The target is a phasin domain-containing protein from Halomonadaceae.

Target sequence: MQDKMMDAFNTQTRQMFEPMRKMNSLMLNNMEKLTQYQLEAMKRYSQMGTERIRSATEIKDAESLRDFGTKQAEMMNELSQQMQEDARVMGEMSLQFKSEMEKLFSEAGQKMSEQATSAVKGEQPAKASSQSSRKN

Starting nanobody, numbered sequentially rather than by an antibody scheme: QVQLQESGGGLVQAGGSLRLSCAASGIISDNNLLAWYRQTPGKQRERIAIIYTADFTNYVDSVKGRFTISRDDAKNTMYLQMNSLIPEDTAVYYCNLVNLDSDDPGQFWGRGTQVTVSS

Structure prediction before any mutation:
């Protein structure tokens, strides 16, 4: 009696915590991926900015001023393009994160439905489904 | 540490094709964002293509439709198929790997391979 109750409790506890742990781990992993990408992008922007400051210290005459202006315009175009591409990449990473979360929710809901079906047939000790899948 | 080695560069006539390969010394995983850059003398290194998953690619306008980036994680290799090459594509091409795993973050570069497109 007591061993069967403990086994049912342990099984239900594992079934509650496993999908929660997987979802938390996935959320953390994806947030960390977005953060690392942002840091890599910030490094690129900082290096471009440092080069523009260095170039400004080299202005000595009309020729070097014209060269600075031309290169400033080129760098502004390159920066704008990189920022647009980075925004697209981060948006696509977020969509992949959403898709992965939806898959986990779907799998957890299917597992809970299969357990409910087995419990109704009397194939296992009764287990309350304490985890409802939340669809995003 | 991941070491990257490019191959497949060389001289090609305009309109021709080349396929660049980038072999990684370590395992390539879904934590890795892979990219190709190119650089001509006197200019900044330009990121021309990225790949995160087989369906997650991005290209700069100057190569869109002509270049295709792909990855084969089983072989730890990334590819750049370059078609319809023009002399403006002449550059040193570098492969790049960014590890997005916060437990082992990093950015790694290959040594580069020269691509020369003659008119």
């Amino acid at each position: 009696m007591q061993d069967k109750m403990m086994d049912a409790f342990n099984t239900q506890t594992r079934q509650m915590f496993e999908p929660m742990r997987k979802m938390n781990s996935l959320m953390l992993n994806n947030m960390e991926k977005l953060t690392q990408y942002q840091l890599e992008a910030m490094k690129r922007y900082s290096q471009m900015g440092t080069e523009r400051i260095r170039s400004a210290t080299e202005i000595k005459d009309a020729e070097s001023l014209r060269d600075f202006g031309t290169k400033q315009a080129e760098m502004m175009n390159e920066l704008s393009q990189q920022m647009q591409e980075d925004a697209r990449v981060m948006g696509e990473m977020s969509l992949q994160f959403k898709s992965e979360m939806e898959k986990l929710f779907s799998e957890a809901g299917q597992k809970m439905s299969e357990q409910a079906t087995s419990a109704v047939k009397g194939e296992q000790p009764a287990k309350a489904s304490s985890q409802s899948s939340r669809k995003n | 540490q991941v070491q990257l080695q490019e191959s497949g560069g060389g001289l090609v006539q305009a309109g021709g094709s080349l396929r660049l390969s980038c072999a990684a010394s370590g395992i390539i995983s879904d934590n890795n964002l892979l990219a190709w850059y190119r650089q001509t003398p006197g200019k900044q290194r330009e990121r021309i293509a990225i790949i995160y998953t087989a369906d997650f690619t991005n290209y700069v306008d100057s190569v869109k439709g002509r270049f295709t980036i792909s990855r084969d994680d089983a072989k730890n290799t990334m590819y750049l198929q370059m078609n319809s090459l023009i002399p403006e594509d002449t550059a040193v091409y570098y492969c790049n790997l960014v590890n997005l795993d916060s437990d082992d973050p990093g950015q790694f570069w290959g040594r580069g391979t020269q691509v020369t497109v003659s008119s």

All structures and binding outcomes described here are computed, not measured.

## Candidate 1: positions 52, 57 and 100

The binder receives glutamate in place of Tyr52, isoleucine in place of Thr57 and isoleucine in place of Leu100. In CDR2, Tyr52 hydrogen-bonds to the target's Lys33 and Thr57 grazes its Glu92, while Leu100 in CDR3 rests against target Lys33, Gln36 and Tyr37. Together the replacements are a large loss for predicted binding. No reliable complex emerges, so the cause cannot be traced to any one of them. The starting sequence remains the working design.

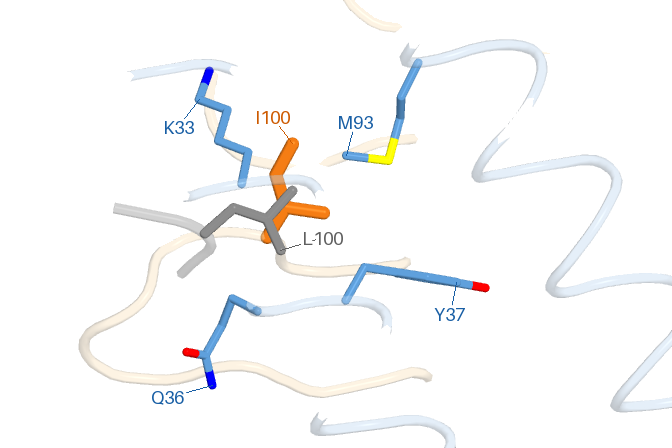
Isoleucine in place of Leu100, with the old side chain gray, the new one orange, and target Lys33, Gln36, Tyr37 and Met93 blue. Throughout, dashed lines are the polar contacts of just the one model drawn; the discussion ignores those that don't recur across predictions.

## Candidate 2: position 31

Glutamine is introduced in place of Asn31, a CDR1 residue lying against the target's Lys33. The binder is then predicted to be neither tighter nor weaker. The longer amide only brushes Lys33, and binder Pro105 meets target Gln36 as binder Ser102 loses its packing with Glu32. These small shifts may cancel, and Asn31 is kept.

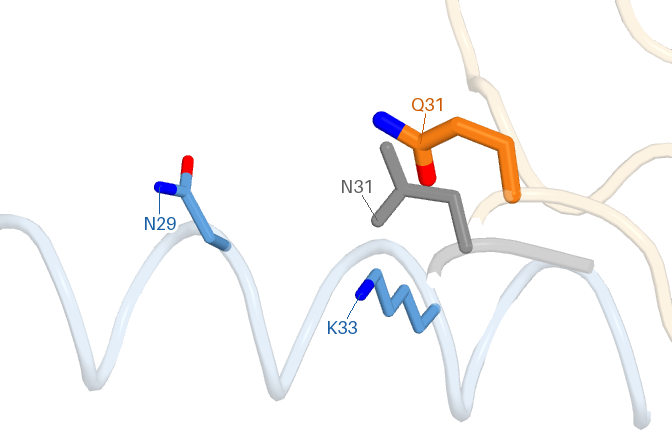
Glutamine in place of Asn31, beside target Asn29 and Lys33.

## Candidate 3: positions 30, 31 and 50

This candidate has tyrosine in place of Asp30, histidine in place of Asn31 and threonine in place of Ile50. The backbone of Asp30 hydrogen-bonds to target Lys33, Asn31 lies against the same lysine, and Ile50 in CDR2 contacts target Val89. With these replacements, the binder likely ranks below the working design. Its placement becomes uncertain. Crowding in CDR1 and lost hydrophobic surface at position 50 are both possible causes, and all three replacements are dropped.

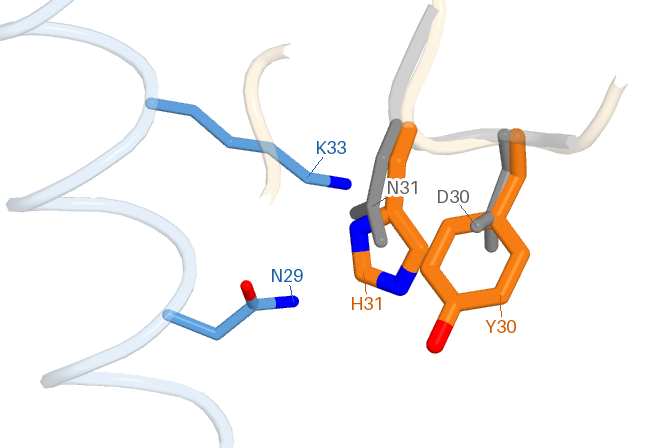
Tyrosine in place of Asp30 and histidine in place of Asn31, overlaid on the earlier pose near target Asn29 and Lys33.

## Candidate 4: position 58

Serine stands in place of Asn58, a CDR2 residue in faint contact with the target's Glu85 and Arg88. Should the binder carry it, its affinity is expected to rise. The serine hydrogen-bonds to Arg88, perhaps because a short hydroxyl side chain fits better beside this charged pair. Binder Arg47 also gains a salt bridge to Glu85, Leu33 reaches Val89 and Pro105 reaches Gln36, although Phe56 leaves Met93. Ser58 enters the working design.

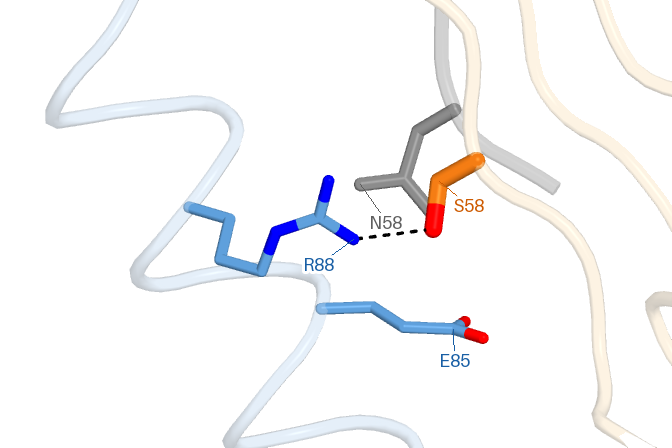
Serine in place of Asn58, with target Glu85 and Arg88.

## Candidate 5: positions 30, 58 and 100

The replacements are proline in place of Asp30, tyrosine in place of Ser58 and phenylalanine in place of Leu100. Asp30 and Ser58 hydrogen-bond to target Lys33 and Arg88 respectively, and Leu100 contacts Lys33, Gln36 and Tyr37. Against the target, the combination makes for a far worse predicted binder. No dependable binding geometry is found. Proline restricts the backbone and tyrosine needs much more room than serine, but the individual effects cannot be separated. The working design is unchanged.

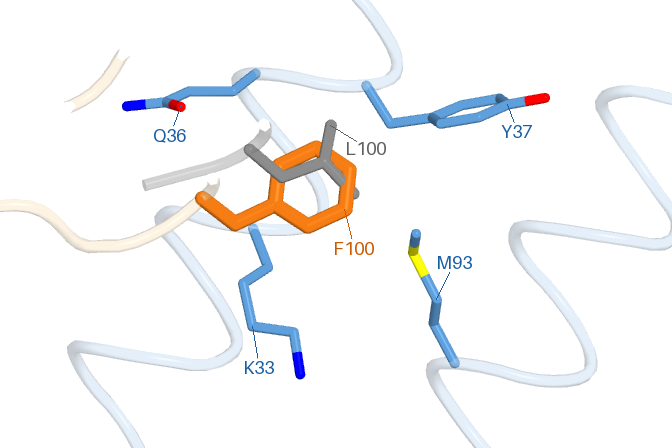
Phenylalanine in place of Leu100, with target Lys33, Gln36, Tyr37 and Met93.

## Candidate 6: position 58

Here threonine sits in place of Ser58, which hydrogen-bonds to the target's Arg88. The replacement is a gain for predicted binding. Threonine gives up that bond and only skims Glu85 and Arg88, so its own contacts do not explain the result. The benefit may come from the binder's framework, where Gln44 now meets target Met75 and Arg47 hydrogen-bonds through its backbone to Glu78 and also to the backbone of Gln82. Thr58 is carried forward.

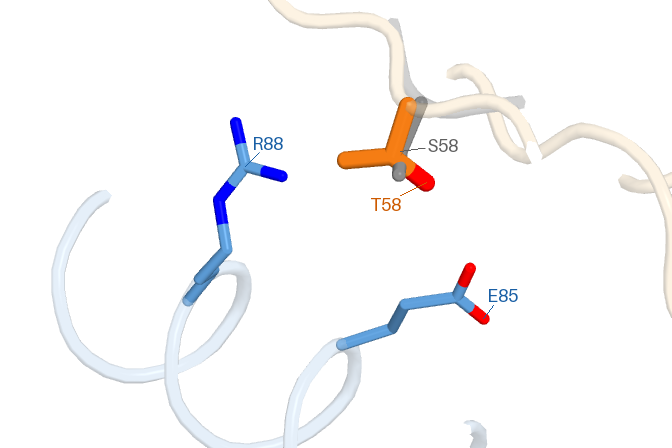
Threonine in place of Ser58, with target Glu85 and Arg88.

## Candidate 7: position 53

Phenylalanine is introduced in place of Thr53, a CDR2 residue just within reach of the target's Gln96. Once it is present, the binder is predicted to become weaker. The ring settles against Gln96, but the hydrogen bond from binder Asp30 to target Lys33 disappears. The added contact apparently fails to compensate for a disturbance near CDR1, and Thr53 stays.

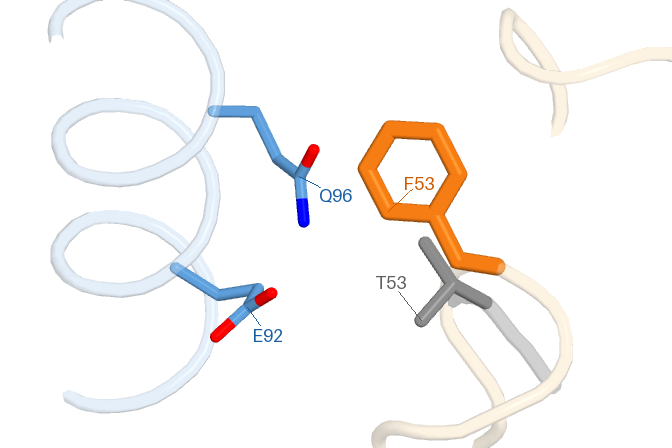
Phenylalanine in place of Thr53, near target Glu92 and Gln96.

## Candidate 8: positions 98, 100 and 102

CDR3 receives isoleucine in place of Val98, phenylalanine in place of Leu100 and glycine in place of Ser102. On the target, Val98 touches Glu40, Leu100 touches Lys33, Gln36 and Tyr37, and Ser102 hydrogen-bonds to Glu32 and lies against it and Gln36. With all three, the binder likely ranks far below the working design.

Ile98 adds contact with Tyr37, Phe100 exchanges Tyr37 for Met93, and Gly102 makes no lasting contact. Binder Arg47 loses its bonds to Glu78 and Gln82, and Ile50 leaves Val89. The reshaped loop may shift the whole binder, though no single replacement can be blamed. None is retained.

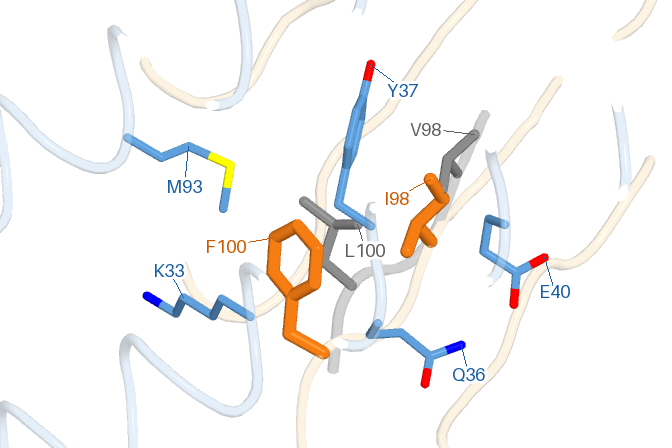
Phenylalanine in place of Leu100 and isoleucine in place of Val98, with target Lys33, Gln36, Tyr37, Glu40 and Met93.

## Candidate 9: position 53

The binder has glycine in place of Thr53, which lightly touches target Gln96. Should it carry this replacement, its affinity is expected to fall. Glycine has no persistent partner on the target. Binder Asn31 gains a hydrogen bond to Lys33, but Asp30 loses its own, and Ser102 leaves Gln36. Because both a larger and a smaller residue cost the Asp30 bond, threonine may help position the neighboring loops. It is kept.

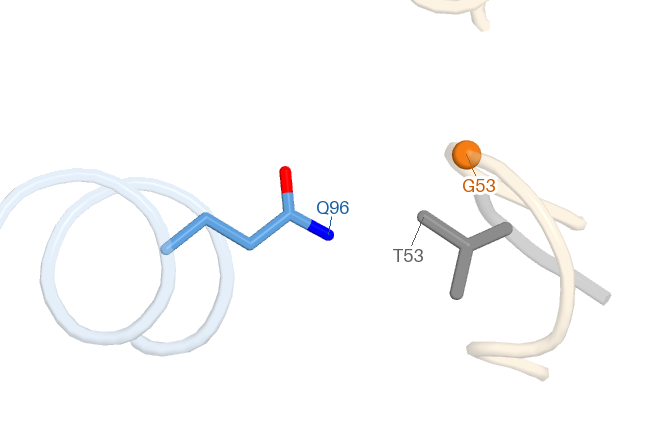
Glycine in place of Thr53, near target Gln96.

## Candidate 10: position 30

Glycine appears in place of Asp30, whose backbone hydrogen-bonds to the target's Lys33. Against the target, this makes for a much worse predicted binder. Position 30 loses steady contact, binder Leu33 leaves Val89, and Arg47 loses its bonds to Glu78 and Gln82, while Phe56 regains Met93. Glycine could in principle make the same backbone bond, so aspartate probably helps hold CDR1 in a suitable shape. Asp30 remains.

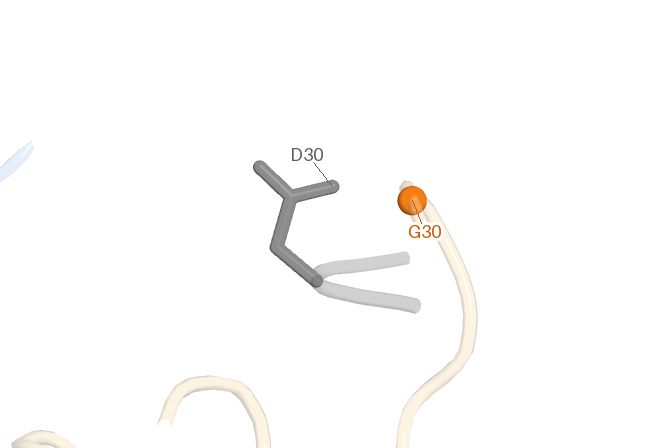
Glycine in place of Asp30, with no target residue near enough to be drawn.

## Candidate 11: positions 58, 100 and 107

This candidate has serine in place of Thr58, phenylalanine in place of Leu100 and serine in place of Gln107. Thr58 skims target Glu85 and Arg88, Leu100 contacts Lys33, Gln36 and Tyr37, and Gln107 in CDR3 grazes Glu40 and Arg44. The set is a gain for predicted binding.

Ser58 now hydrogen-bonds to both Glu85 and Arg88, Phe100 keeps leucine's three partners and adds Met93, and Ser107 only brushes Glu40. Binder Tyr52 extends to Val89 and to Gln96, with which it hydrogen-bonds, while Ile50 leaves Val89 and Ser102 leaves Gln36. Fuller packing and added hydrogen bonds plausibly explain the gain, but the credit belongs to the set. Phe100 also appeared in candidates 5 and 8, and serine previously ranked below threonine at position 58, so context evidently matters. All three enter the working design.

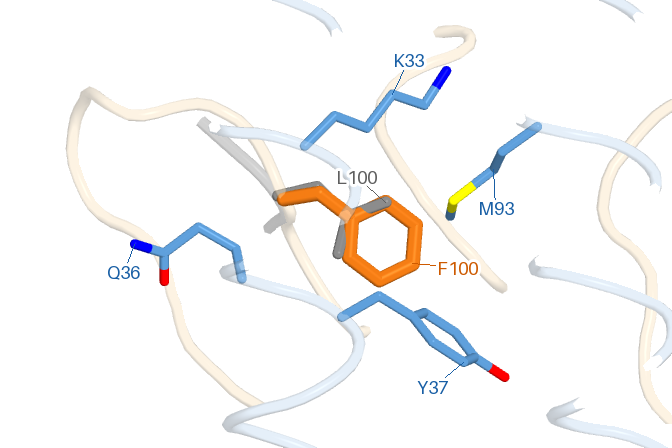
Phenylalanine in place of Leu100, among target Lys33, Gln36, Tyr37 and Met93.

## Candidate 12: position 52

Glutamate is introduced in place of Tyr52, which now hydrogen-bonds to target Lys33 and Gln96 and lies against Val89, Glu92, Met93 and Gln96. Once this replacement is made, the binder is predicted to become far weaker. No credible complex is obtained. Although glutamate could pair with Lys33, it probably cannot cover the hydrophobic Val89 and Met93 as a ring does, and it brings negative charge near Glu92. This replacement alone could account for the result of candidate 1. Tyr52 stays.

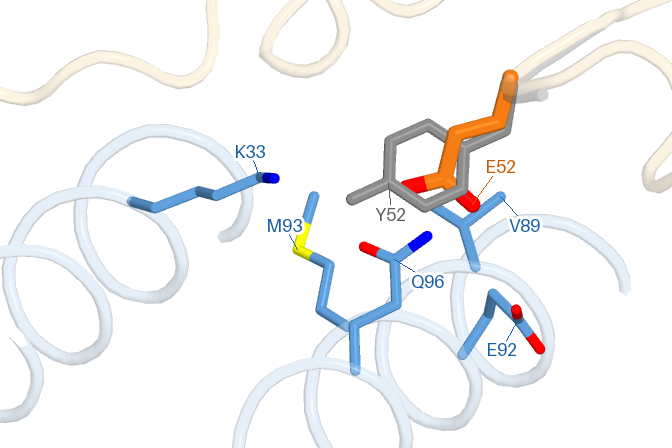
Glutamate in place of Tyr52, overlaid on the earlier pose with target Lys33, Val89, Glu92, Met93 and Gln96.

## Candidate 13: position 31

Proline stands in place of Asn31, which by now only grazes the target's Lys33. With it, the binder likely ranks far below the working design. The binder adopts a different pose, in which the proline brushes Gln36. Since glutamine was tolerated here, the likely cause is proline's constraint on the CDR1 backbone. Asn31 is retained.

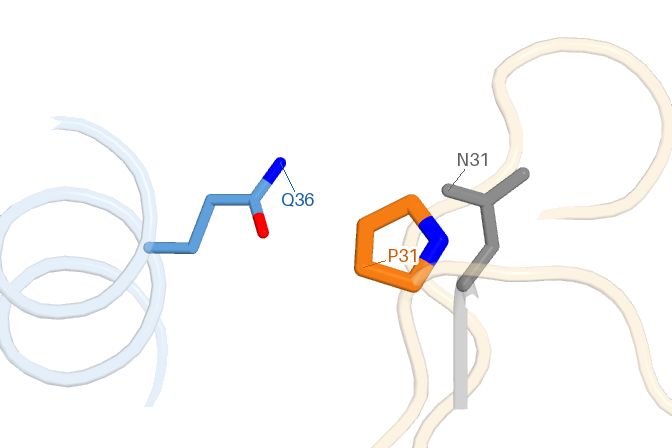
Proline in place of Asn31, near target Gln36, with the old binder overlaid on the new pose.

## Candidate 14: position 100

The binder receives tryptophan in place of Phe100, which contacts target Lys33, Gln36, Tyr37 and Met93. Should it carry this ring, its affinity is expected to hold steady. Tryptophan keeps all four partners, while binder Val98 reaches Tyr37 and Ser107 hydrogen-bonds to Glu40. The site seems to accommodate a larger aromatic group without rewarding it, and Phe100 is kept.

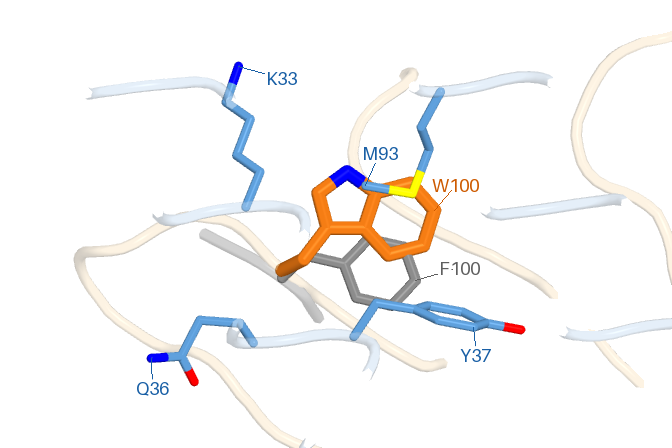
Tryptophan in place of Phe100, with target Lys33, Gln36, Tyr37 and Met93.

## Candidate 15: position 50

Lysine is introduced in place of Ile50, which rests against the target's Glu85. Against the target, this makes for a far worse predicted binder. The complex can no longer be modelled with confidence. Target Glu85 and Asp86 might seem to invite a positive charge, but binder Arg47 already pairs with both, and lysine may be costly to bury near Tyr37 and Val89. Ile50 remains.

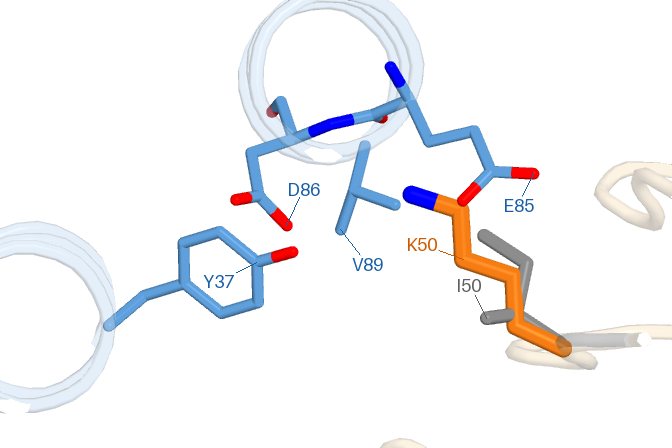
Lysine in place of Ile50, overlaid on the earlier pose with target Tyr37, Glu85, Asp86 and Val89.

## Candidate 16: positions 52, 58 and 98

The replacements are phenylalanine in place of Tyr52, aspartate in place of Ser58 and leucine in place of Val98. Tyr52 hydrogen-bonds to target Lys33 and Gln96 and covers Val89, Glu92 and Met93, Ser58 hydrogen-bonds to Glu85 and Arg88, and Val98 touches Glu40. Together they are a large loss for predicted binding.

Phe52, lacking a hydroxyl, loses both hydrogen bonds as well as contact with Val89. Asp58 forms a salt bridge with Arg88 but no longer engages Glu85, and Leu98 adds Tyr37. Binder Gln44 reaches Glu51, whereas Arg47 leaves Gln82 and Ile50 leaves Glu85. The lost hydrogen bonds may outweigh the new contacts, though the three effects are not separable. None is adopted.

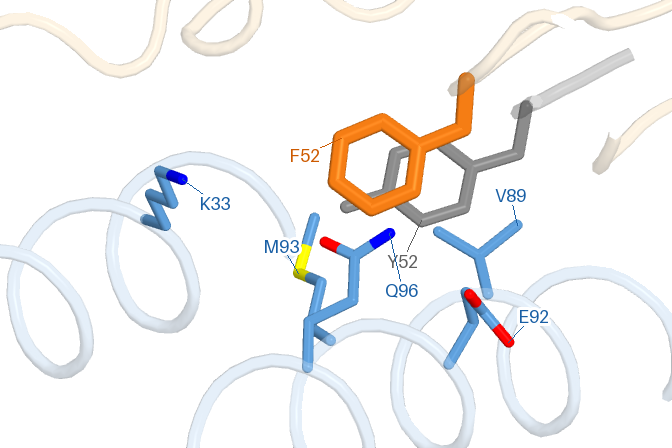
Phenylalanine in place of Tyr52, with target Lys33, Val89, Glu92, Met93 and Gln96.

## What the predictions favor

The best design is candidate 11, which has a confidently modelled interface and is predicted to bind far better than the start. It has serine in place of Asn58, phenylalanine in place of Leu100 and serine in place of Gln107.

Final sequence: QVQLQESGGGLVQAGGSLRLSCAASGIISDNNLLAWYRQTPGKQRERIAIIYTADFTSYVDSVKGRFTISRDDAKNTMYLQMNSLIPEDTAVYYCNLVNFDSDDPGSFWGRGTQVTVSS

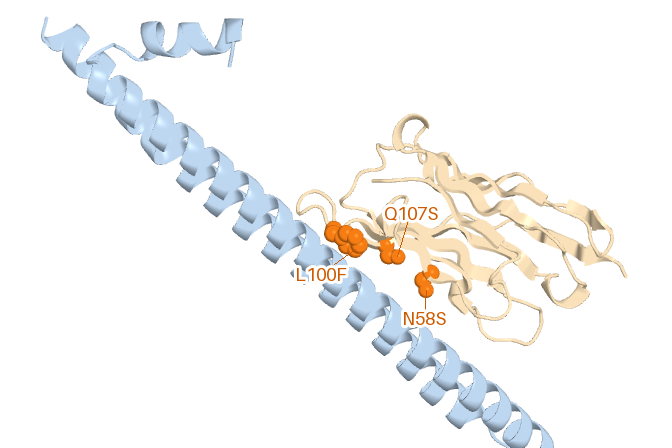
The final complex, with the target pale blue, the binder pale orange, and side chains that differ from the start as orange spheres.

The predictions favor a binder that spans two helical stretches of the target, Glu32 to Glu40 and Met75 to Gln96. Two aromatic residues bridge them. Tyrosine at binder position 52 covers Val89 and Met93 while hydrogen-bonding to Lys33 and Gln96, and phenylalanine or tryptophan at position 100 lies against Lys33, Gln36, Tyr37 and Met93. Position 58 suits a small hydroxyl side chain beside the target's Glu85 and Arg88. Binder Arg47 pairs with Glu85 and Asp86, and Phe56 contacts Arg88, Val89 and Glu92, although neither was varied.

Around this core, the predictions favor keeping binder Asp30, Ile50 and Thr53, with asparagine or glutamine at position 31. They disfavor glycine at 30, proline at 31, lysine at 50, glutamate at 52, and phenylalanine or glycine at 53. Larger residues at 98 and glycine at 102 appear only in unfavorable combinations, so their individual costs remain uncertain. Charged as this surface is, a nearby opposite charge appears to be insufficient reason to give up a well-packed side chain.